Reading a nanobody interface with 3-aminobutyryl-CoA ammonia lyase

The target is 3-aminobutyryl-CoA ammonia lyase from Acetoanaerobium sticklandii.

Target sequence: MKSVLKIRMSAHDAHYGGGLVDGARMLQLFGDVATELLIMNDGDEGLFKAYDMVEFMAPVFAGDYIEVEGSITEQGNTSRKMIFEARKVIVPRTDINDSACDVLETPIVVCRASGTCVVPKDKQRK

Starting nanobody, numbered sequentially along the chain: EVQLLESGGGEVQPGGSLRLSCAASGFTFSSSHMSWYRQAPGKQREWVSVITNKDSTMYAESVKGRFTISRDNAKNTLYLQMSSLRAEDTAVYYCVRIVGTGDPDGPGGLDYWGQGTLVTVKP

A model of the two together, with the target as the first chain:
């Protein structure tokens, strides 16, 4: 079971000067994917309990298209362990002109994470 | 033509410090995002740090608190101040002008890379 989200980084996503997107934005997207996985698996939004690993692997800029993927790796009575990966799939080419973009043949991993979500037994509907 | 010339690599003891420099020419340095990448023997290139054209910075977790990226737009020079060096920091360090990919082997849009400078942290 996996969830995939694709989103374009807006100017609003760039918290730092020069269009640099804060790493926390990737964690927000991982949260959205985790919620979808819990809904598909349990019929409940659940709760994100904790991350055990977060690794930022490349910078993200406004105008990048990010593909975020997550999956459940272990299923306990109430716990759901998950892994996440965010990748650049389209990038602006400002060296060419102000509207040029490339679709990457090989996506660039920008962030990886793992964590645990929970759904109490009285809220599990599947 | 874009040129990026790294210098300042060498051998250092664990816990030591080095300052890398990158002289840039052939483009408007002050409007460019600049980055350091490194490649250890037998490993893939990995991102180390970025500095934007507005001096915002970000670091890979493995170097945060030990490395400082900076730029001097008047001298068209990018720097990496490295401290508390460890054996795992041994690598060829590359100066990179980021256009969009951050990977010189990526399709369609190559960032511009220097030839690299070797940093060796002795055991």
């Amino acid at each position: 079971m996996k969830s995939v989200l694709k989103i374009r980084m807006s100017a609003h996503d760039a918290h730092y000067g020069g269009g640099l997107v804060d790493g926390a934005r990737m964690l927000q997207l991982f949260g959205d994917v985790a919620t979808e996985l819990l809904i598909m698996n349990d019929g409940d939004e659940g709760l994100f309990k904790a991350y055990d690993m977060v690794e930022f692997m490349a910078p993200v800029f406004a105008g990048d298209y990010i593909e975020v993927e997550g999956s459940i790796t272990e299923q306990g009575n109430t716990s759901r362990k998950m892994i996440f990966e965010a990748r650049k799939v389209i990038v602006p080419r400002t060296d060419i002109n102000d509207s040029a973009c490339d679709v990457l043949e090989t996506p660039i991993v920008v962030c990886r994470a793992s964590g645990t979500c929970v759904v109490p037994k009285d809220k599990q509907r599947k | 033509e874009v040129q990026l010339l790294e210098s300042g690599g060498g051998e250092v003891q664990p816990g030591g410090s080095l300052r890398l420099s990158c002289a840039a020419s052939g483009f408007t340095f002050s409007s460019s995002h600049m980055s350091w990448y490194r490649q250890a023997p037998g490993k893939q290139r990995e991102w180390v740090s970025v500095i934007t054209n507005k001096d915002s910075t970000m670091y890979a977790e493995s170097v945060k608190g030990r490395f400082t990226i900076s730029r001097d737009n008047a001298k068209n020079t990018l720097y990496l101040q490295m401290s508390s060096l460890r054996a795992e920091d041994t690598a060829v360090y590359y100066c990179v002008r980021i256009v969009g990919t951050g990977d010189p082997d990526g399709p369609g849009g190559l960032d511009y890379w220097g030839q690299g400078t070797l940093v060796t942290v002795k055991p």

Every structure here is a computed model, and every statement about binding is a prediction drawn from such models, not a measurement.

Q: The first step makes T52S in the binder's CDR2. What does removing one methyl group do?

A: The variant is predicted to bind more tightly and becomes the current lead. Thr52 hydrogen-bonds to the backbone of target Gly17 and rests against target Gly18 and Leu20. Serine keeps the bond and, in this model, just the Gly18 contact. A smaller side chain that retains the hydroxyl may sit more easily against this glycine-rich loop.

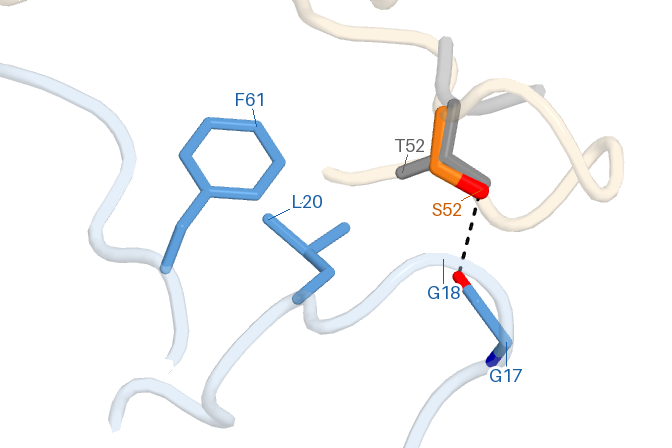
T52S, with the old side chain in gray, the new one in orange, and target Gly17, Gly18, Leu20 and Phe61 in blue. Throughout, dashed lines are the polar contacts of just the one model drawn; some don't hold up in repeat predictions, and the text doesn't count them.

Q: How does the binder fare with T101G, which removes a CDR3 side chain?

A: It ranks better, and the substitution is carried forward. Thr101 leans on target Ile108, whereas glycine only grazes target Ala58, Pro59, Lys88 and Ile108. Packing does not explain the gain, but glycine's flexibility may help CDR3 settle against the target.

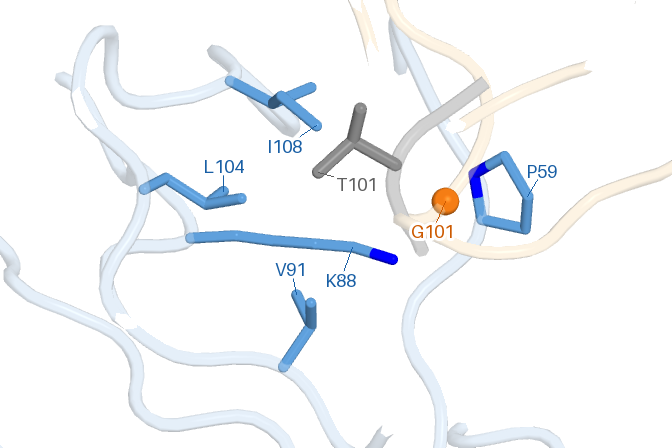
T101G, shown with target Pro59, Lys88 and Ile108.

Q: What about D103Y+P104S, which replaces a charge and a rigid proline in CDR3?

A: The calculation favors the pair, and both join the current lead. Binder Tyr103 touches target Ile108 less than aspartate does, while Ser104 meets target Thr106 where proline has no steady partner. Binder Gly101 gains a backbone hydrogen bond to target Lys88, and binder Pro107 gains one to target Thr106, along with contact with target Glu105. The loop seems better seated, though neither substitution can be credited alone.

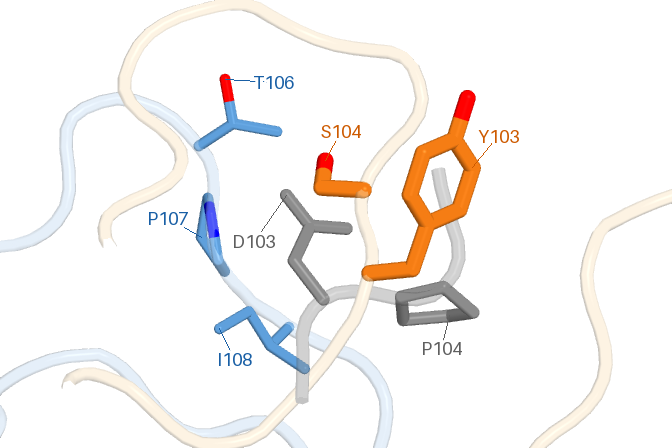
D103Y+P104S beside target Thr106, Pro107 and Ile108.

Q: V99R+L110Y puts two larger side chains into CDR3. Which way does the prediction move?

A: Predicted binding is far weaker, so the current lead stands. Binder Val99 lies against target Arg93. Arginine in its place forms a salt bridge with target Asp95, but also brings positive charge close to Arg93. Binder Tyr110 keeps leucine's contact with target Leu104 and adds target Arg93 and Asp102. Elsewhere, the backbone bond from binder Gly100 to target Lys88 disappears, as does packing on target Gly18 and Phe61. Repulsion, bulk or both may outweigh the new contacts.

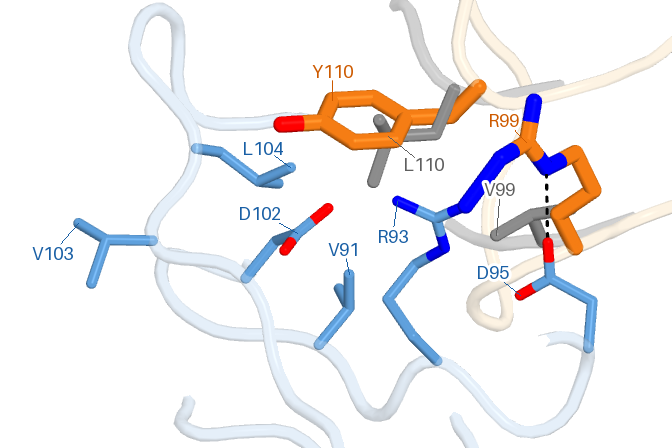
V99R+L110Y among target Arg93, Asp95, Asp102 and Leu104.

Q: What follows from H33F+G102L, which adds hydrophobic side chains to CDR1 and CDR3?

A: The pair ranks far worse and is dropped. In the current lead, His33 hydrogen-bonds to the backbone of target Gly18 and packs against that residue and target Phe61, while Gly102 brushes target Ala58 and Ile108. The variant cannot be placed reliably, so its contacts are unknown. Phenylalanine cannot make histidine's hydrogen bond and leucine may crowd the loop, but either cause is conjecture.

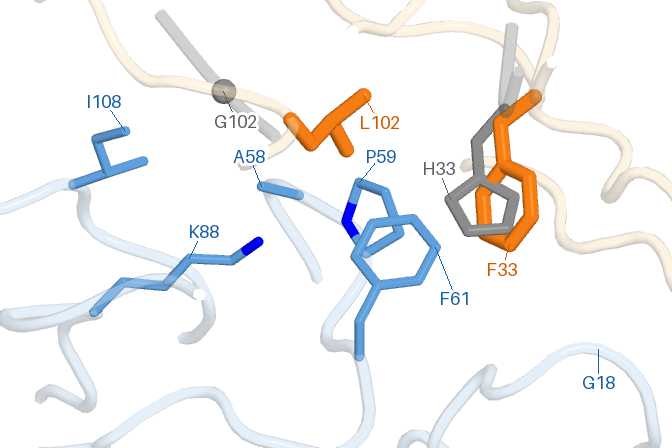
H33F+G102L with target Gly18, Ala58, Phe61 and Ile108.

Q: S56A takes a hydroxyl out of CDR2. How does the binder respond?

A: It ranks about the same, and the current lead keeps serine. Alanine still rests on target Tyr16 and Gly17 but gives up the hydrogen bond to the Gly17 backbone. Binder Trp47 and Pro107 also lose contacts. The bond from position 56 thus appears dispensable.

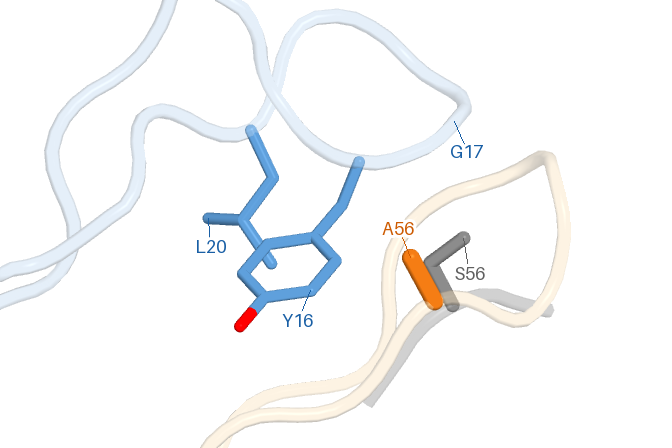
S56A next to target Tyr16, Gly17 and Leu20.

Q: What happens when G106N gives a CDR3 glycine a polar side chain?

A: The calculation strongly disfavors it, and glycine stays. Binder Gly106 only skims target Thr106, and asparagine finds no steady partner. Although binder Tyr103 gains contact with target Ile108, binder Gly100 and Pro107 lose their backbone hydrogen bonds, and Pro107 leaves target Glu105. Glycine may permit a loop shape that positions those residues.

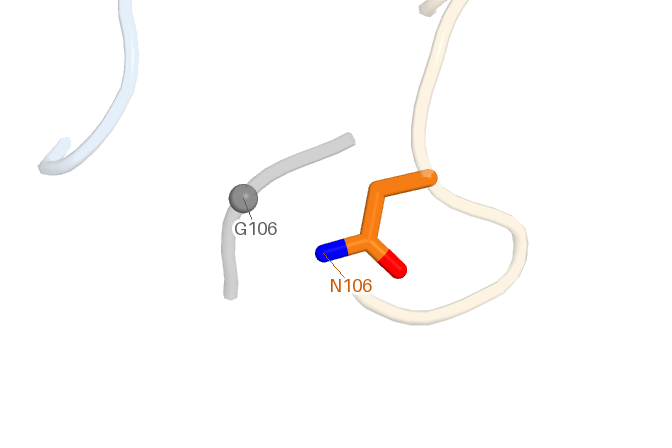
G106N, with the old binder laid onto the new pose and no target residue near enough to draw.

Q: How does M58Y, an aromatic substitution in CDR2, compare with the current lead?

A: It is predicted to bind far more weakly and is set aside. Binder Met58 nestles against target Tyr16 and Leu20. The tyrosine variant yields no trustworthy arrangement to inspect, but a rigid ring may fit poorly where flexible methionine can adapt.

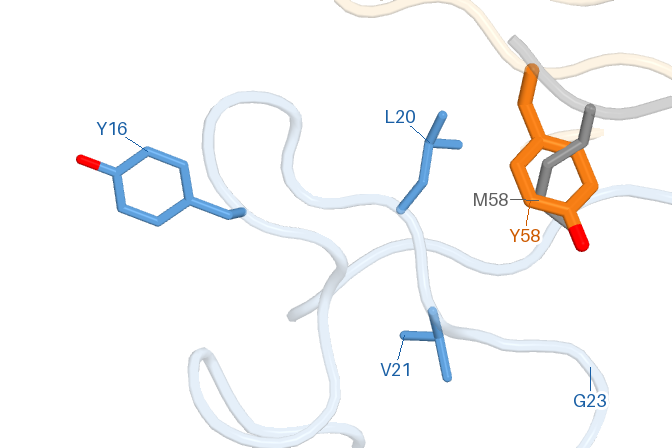
M58Y with target Tyr16, Leu20, Val21 and Gly23.

Q: This step returns to CDR3 with G106T. How does threonine do?

A: It ranks far worse than the current lead and is not kept. Glycine's faint touch on target Thr106 gives way to no steady contact. Binder Gly100 again loses its bond to target Lys88, and packing on target Phe61 and Glu105 goes too. Two different side chains with similar costs suggest that the loop depends on glycine's backbone freedom.

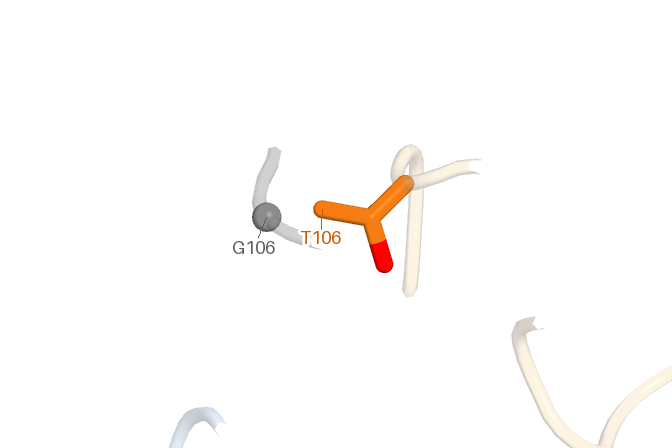
G106T, with the old binder overlaid on the new pose and no target residue within drawing range.

Q: What does G108I, a branched hydrophobic substitution in CDR3, do?

A: Modelled binding becomes much weaker, and the current lead is unchanged. Binder Gly108 lightly touches target Glu105, whereas isoleucine grazes target Met57 and Ile108. New contacts appear, including a hydrogen bond from binder Tyr37 to the target Met57 backbone. However, binder Trp47 comes off target Ala58 and Pro59, and binder Ile98 trades target Phe61 for Pro59. The added bulk seems to shift the binder into a less favorable position.

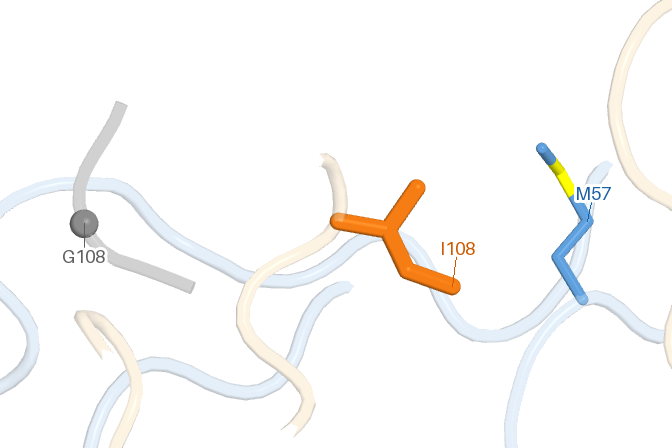
G108I near target Met57, with the old binder laid onto the new pose.

Q: Where does S104A+P107R, another CDR3 pair, rank?

A: Far below the current lead, so neither substitution is retained. Binder Ala104 makes only glancing contact with target Thr106, where serine packs. Binder Arg107 touches and hydrogen-bonds to that threonine, but proline's backbone bond to it and contact with target Glu105 are gone. Binder Gly101 also loses its bond to target Lys88. Losing proline's rigidity could unsettle the loop, though the two effects cannot be separated.

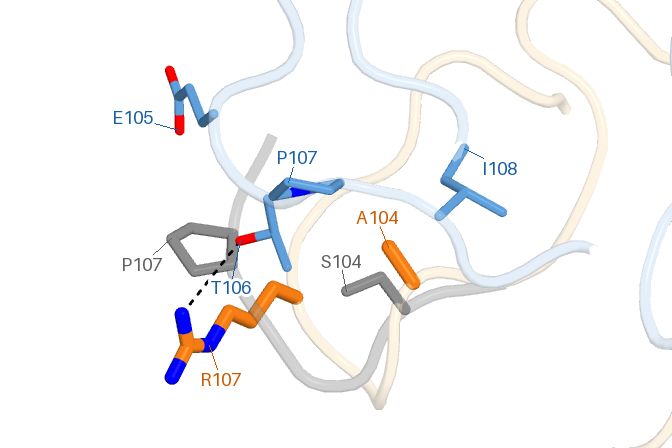
S104A+P107R alongside target Glu105, Thr106, Pro107 and Ile108.

Q: R97N+L110W changes residues near both ends of CDR3. What is the result?

A: The pair is heavily disfavored by the calculation and is left behind. In the current lead, Arg97 just reaches target Asp95, and Leu110 sits against target Leu104. The variant's placement is too uncertain for contacts to explain the result. Both steps with an aromatic residue at binder position 110 fare badly, but each includes a second substitution.

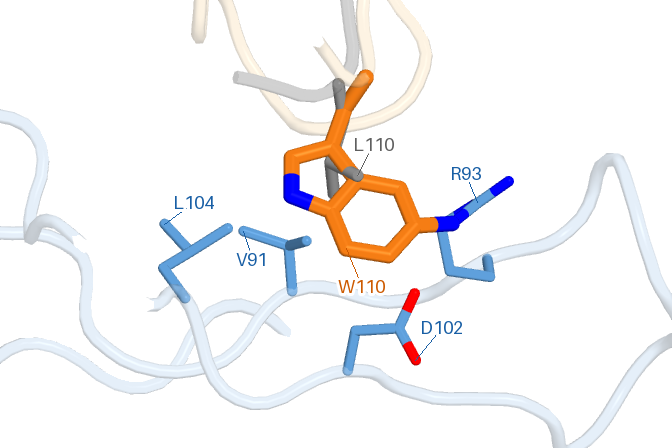
L110W with target Val91, Arg93, Asp102 and Leu104.

Q: What if a CDR2 charge reversal accompanies the earlier alanine, as K54E+S56A?

A: The variant is predicted to bind more weakly and is not adopted. Binder Glu54 contacts target Gly17 and Gly18 as lysine does, and Ala56 again lacks serine's hydrogen bond. Packing on target Ala58 and Phe61 is lost, along with the bond from binder Gly101 to target Lys88. Since S56A alone leaves the ranking about level, K54E is the likely cause, by itself or in combination, though its own contacts do not show why.

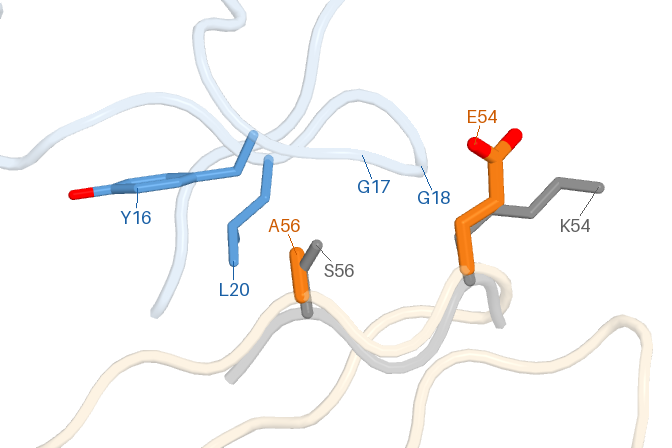
K54E+S56A beside target Tyr16, Gly17, Gly18 and Leu20.

Q: M58I keeps a CDR2 position hydrophobic but changes its shape. How does it fare?

A: It ranks worse, and methionine remains. Isoleucine still meets target Tyr16 and Leu20, but binder Trp47 loses target Phe56 and Ala58, and binder Pro107 loses target Glu105. Taken with the tyrosine result, this suggests that the site suits a flexible, unbranched side chain.

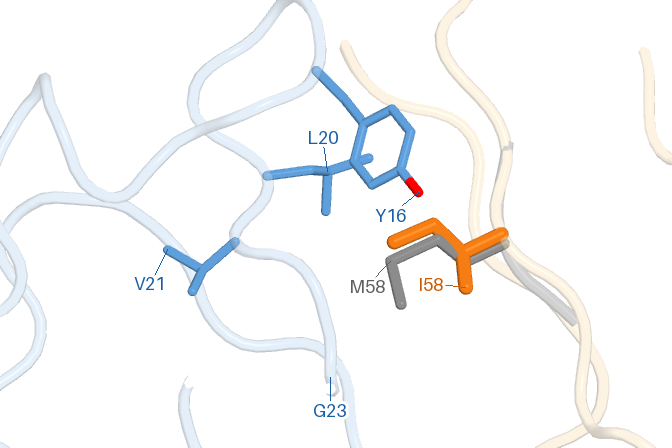
M58I with target Tyr16, Leu20, Val21 and Gly23.

The best design of the series carries T52S+T101G+D103Y+P104S. It ranks far better than the start, and its interface is predicted with moderate confidence.

Final sequence: EVQLLESGGGEVQPGGSLRLSCAASGFTFSSSHMSWYRQAPGKQREWVSVISNKDSTMYAESVKGRFTISRDNAKNTLYLQMSSLRAEDTAVYYCVRIVGGGYSDGPGGLDYWGQGTLVTVKP

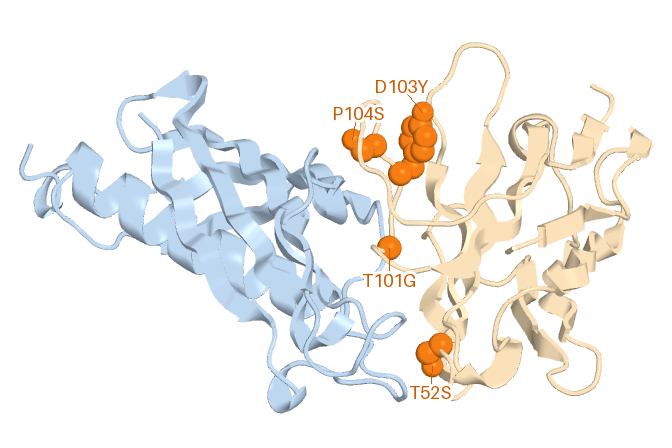
The whole final complex, with the target in pale blue, the binder in pale orange and the side chains that differ from the start as orange spheres.

Against the target loop from Tyr16 to Leu20, the predictions favor a small hydroxyl side chain at binder position 52, flexible methionine at 58 and probably lysine over glutamate at 54. Position 56 accepts serine or alanine. Binder His33 supplies a hydrogen bond to the same loop and, with Ile98, covers target Phe61. Binder Trp47 in the framework and Val50 in CDR2, both unvaried, provide hydrophobic packing around target Pro59.

In CDR3, the predictions favor a loop whose backbone can hydrogen-bond to the target, with Gly100 and Gly101 reaching target Lys88 and Pro107 reaching target Thr106. Binder Tyr103 and Ser104 are favored as a pair, while the aliphatic Val99 and Leu110 rest on target Arg93 and Leu104, respectively.

The calculation disfavors the side chains tried in place of binder Gly106 and Gly108, and a ring or branch at 58. On the less direct evidence of paired substitutions, it also argues against replacing binder His33 or Pro107, enlarging Leu110, or putting positive charge beside target Arg93.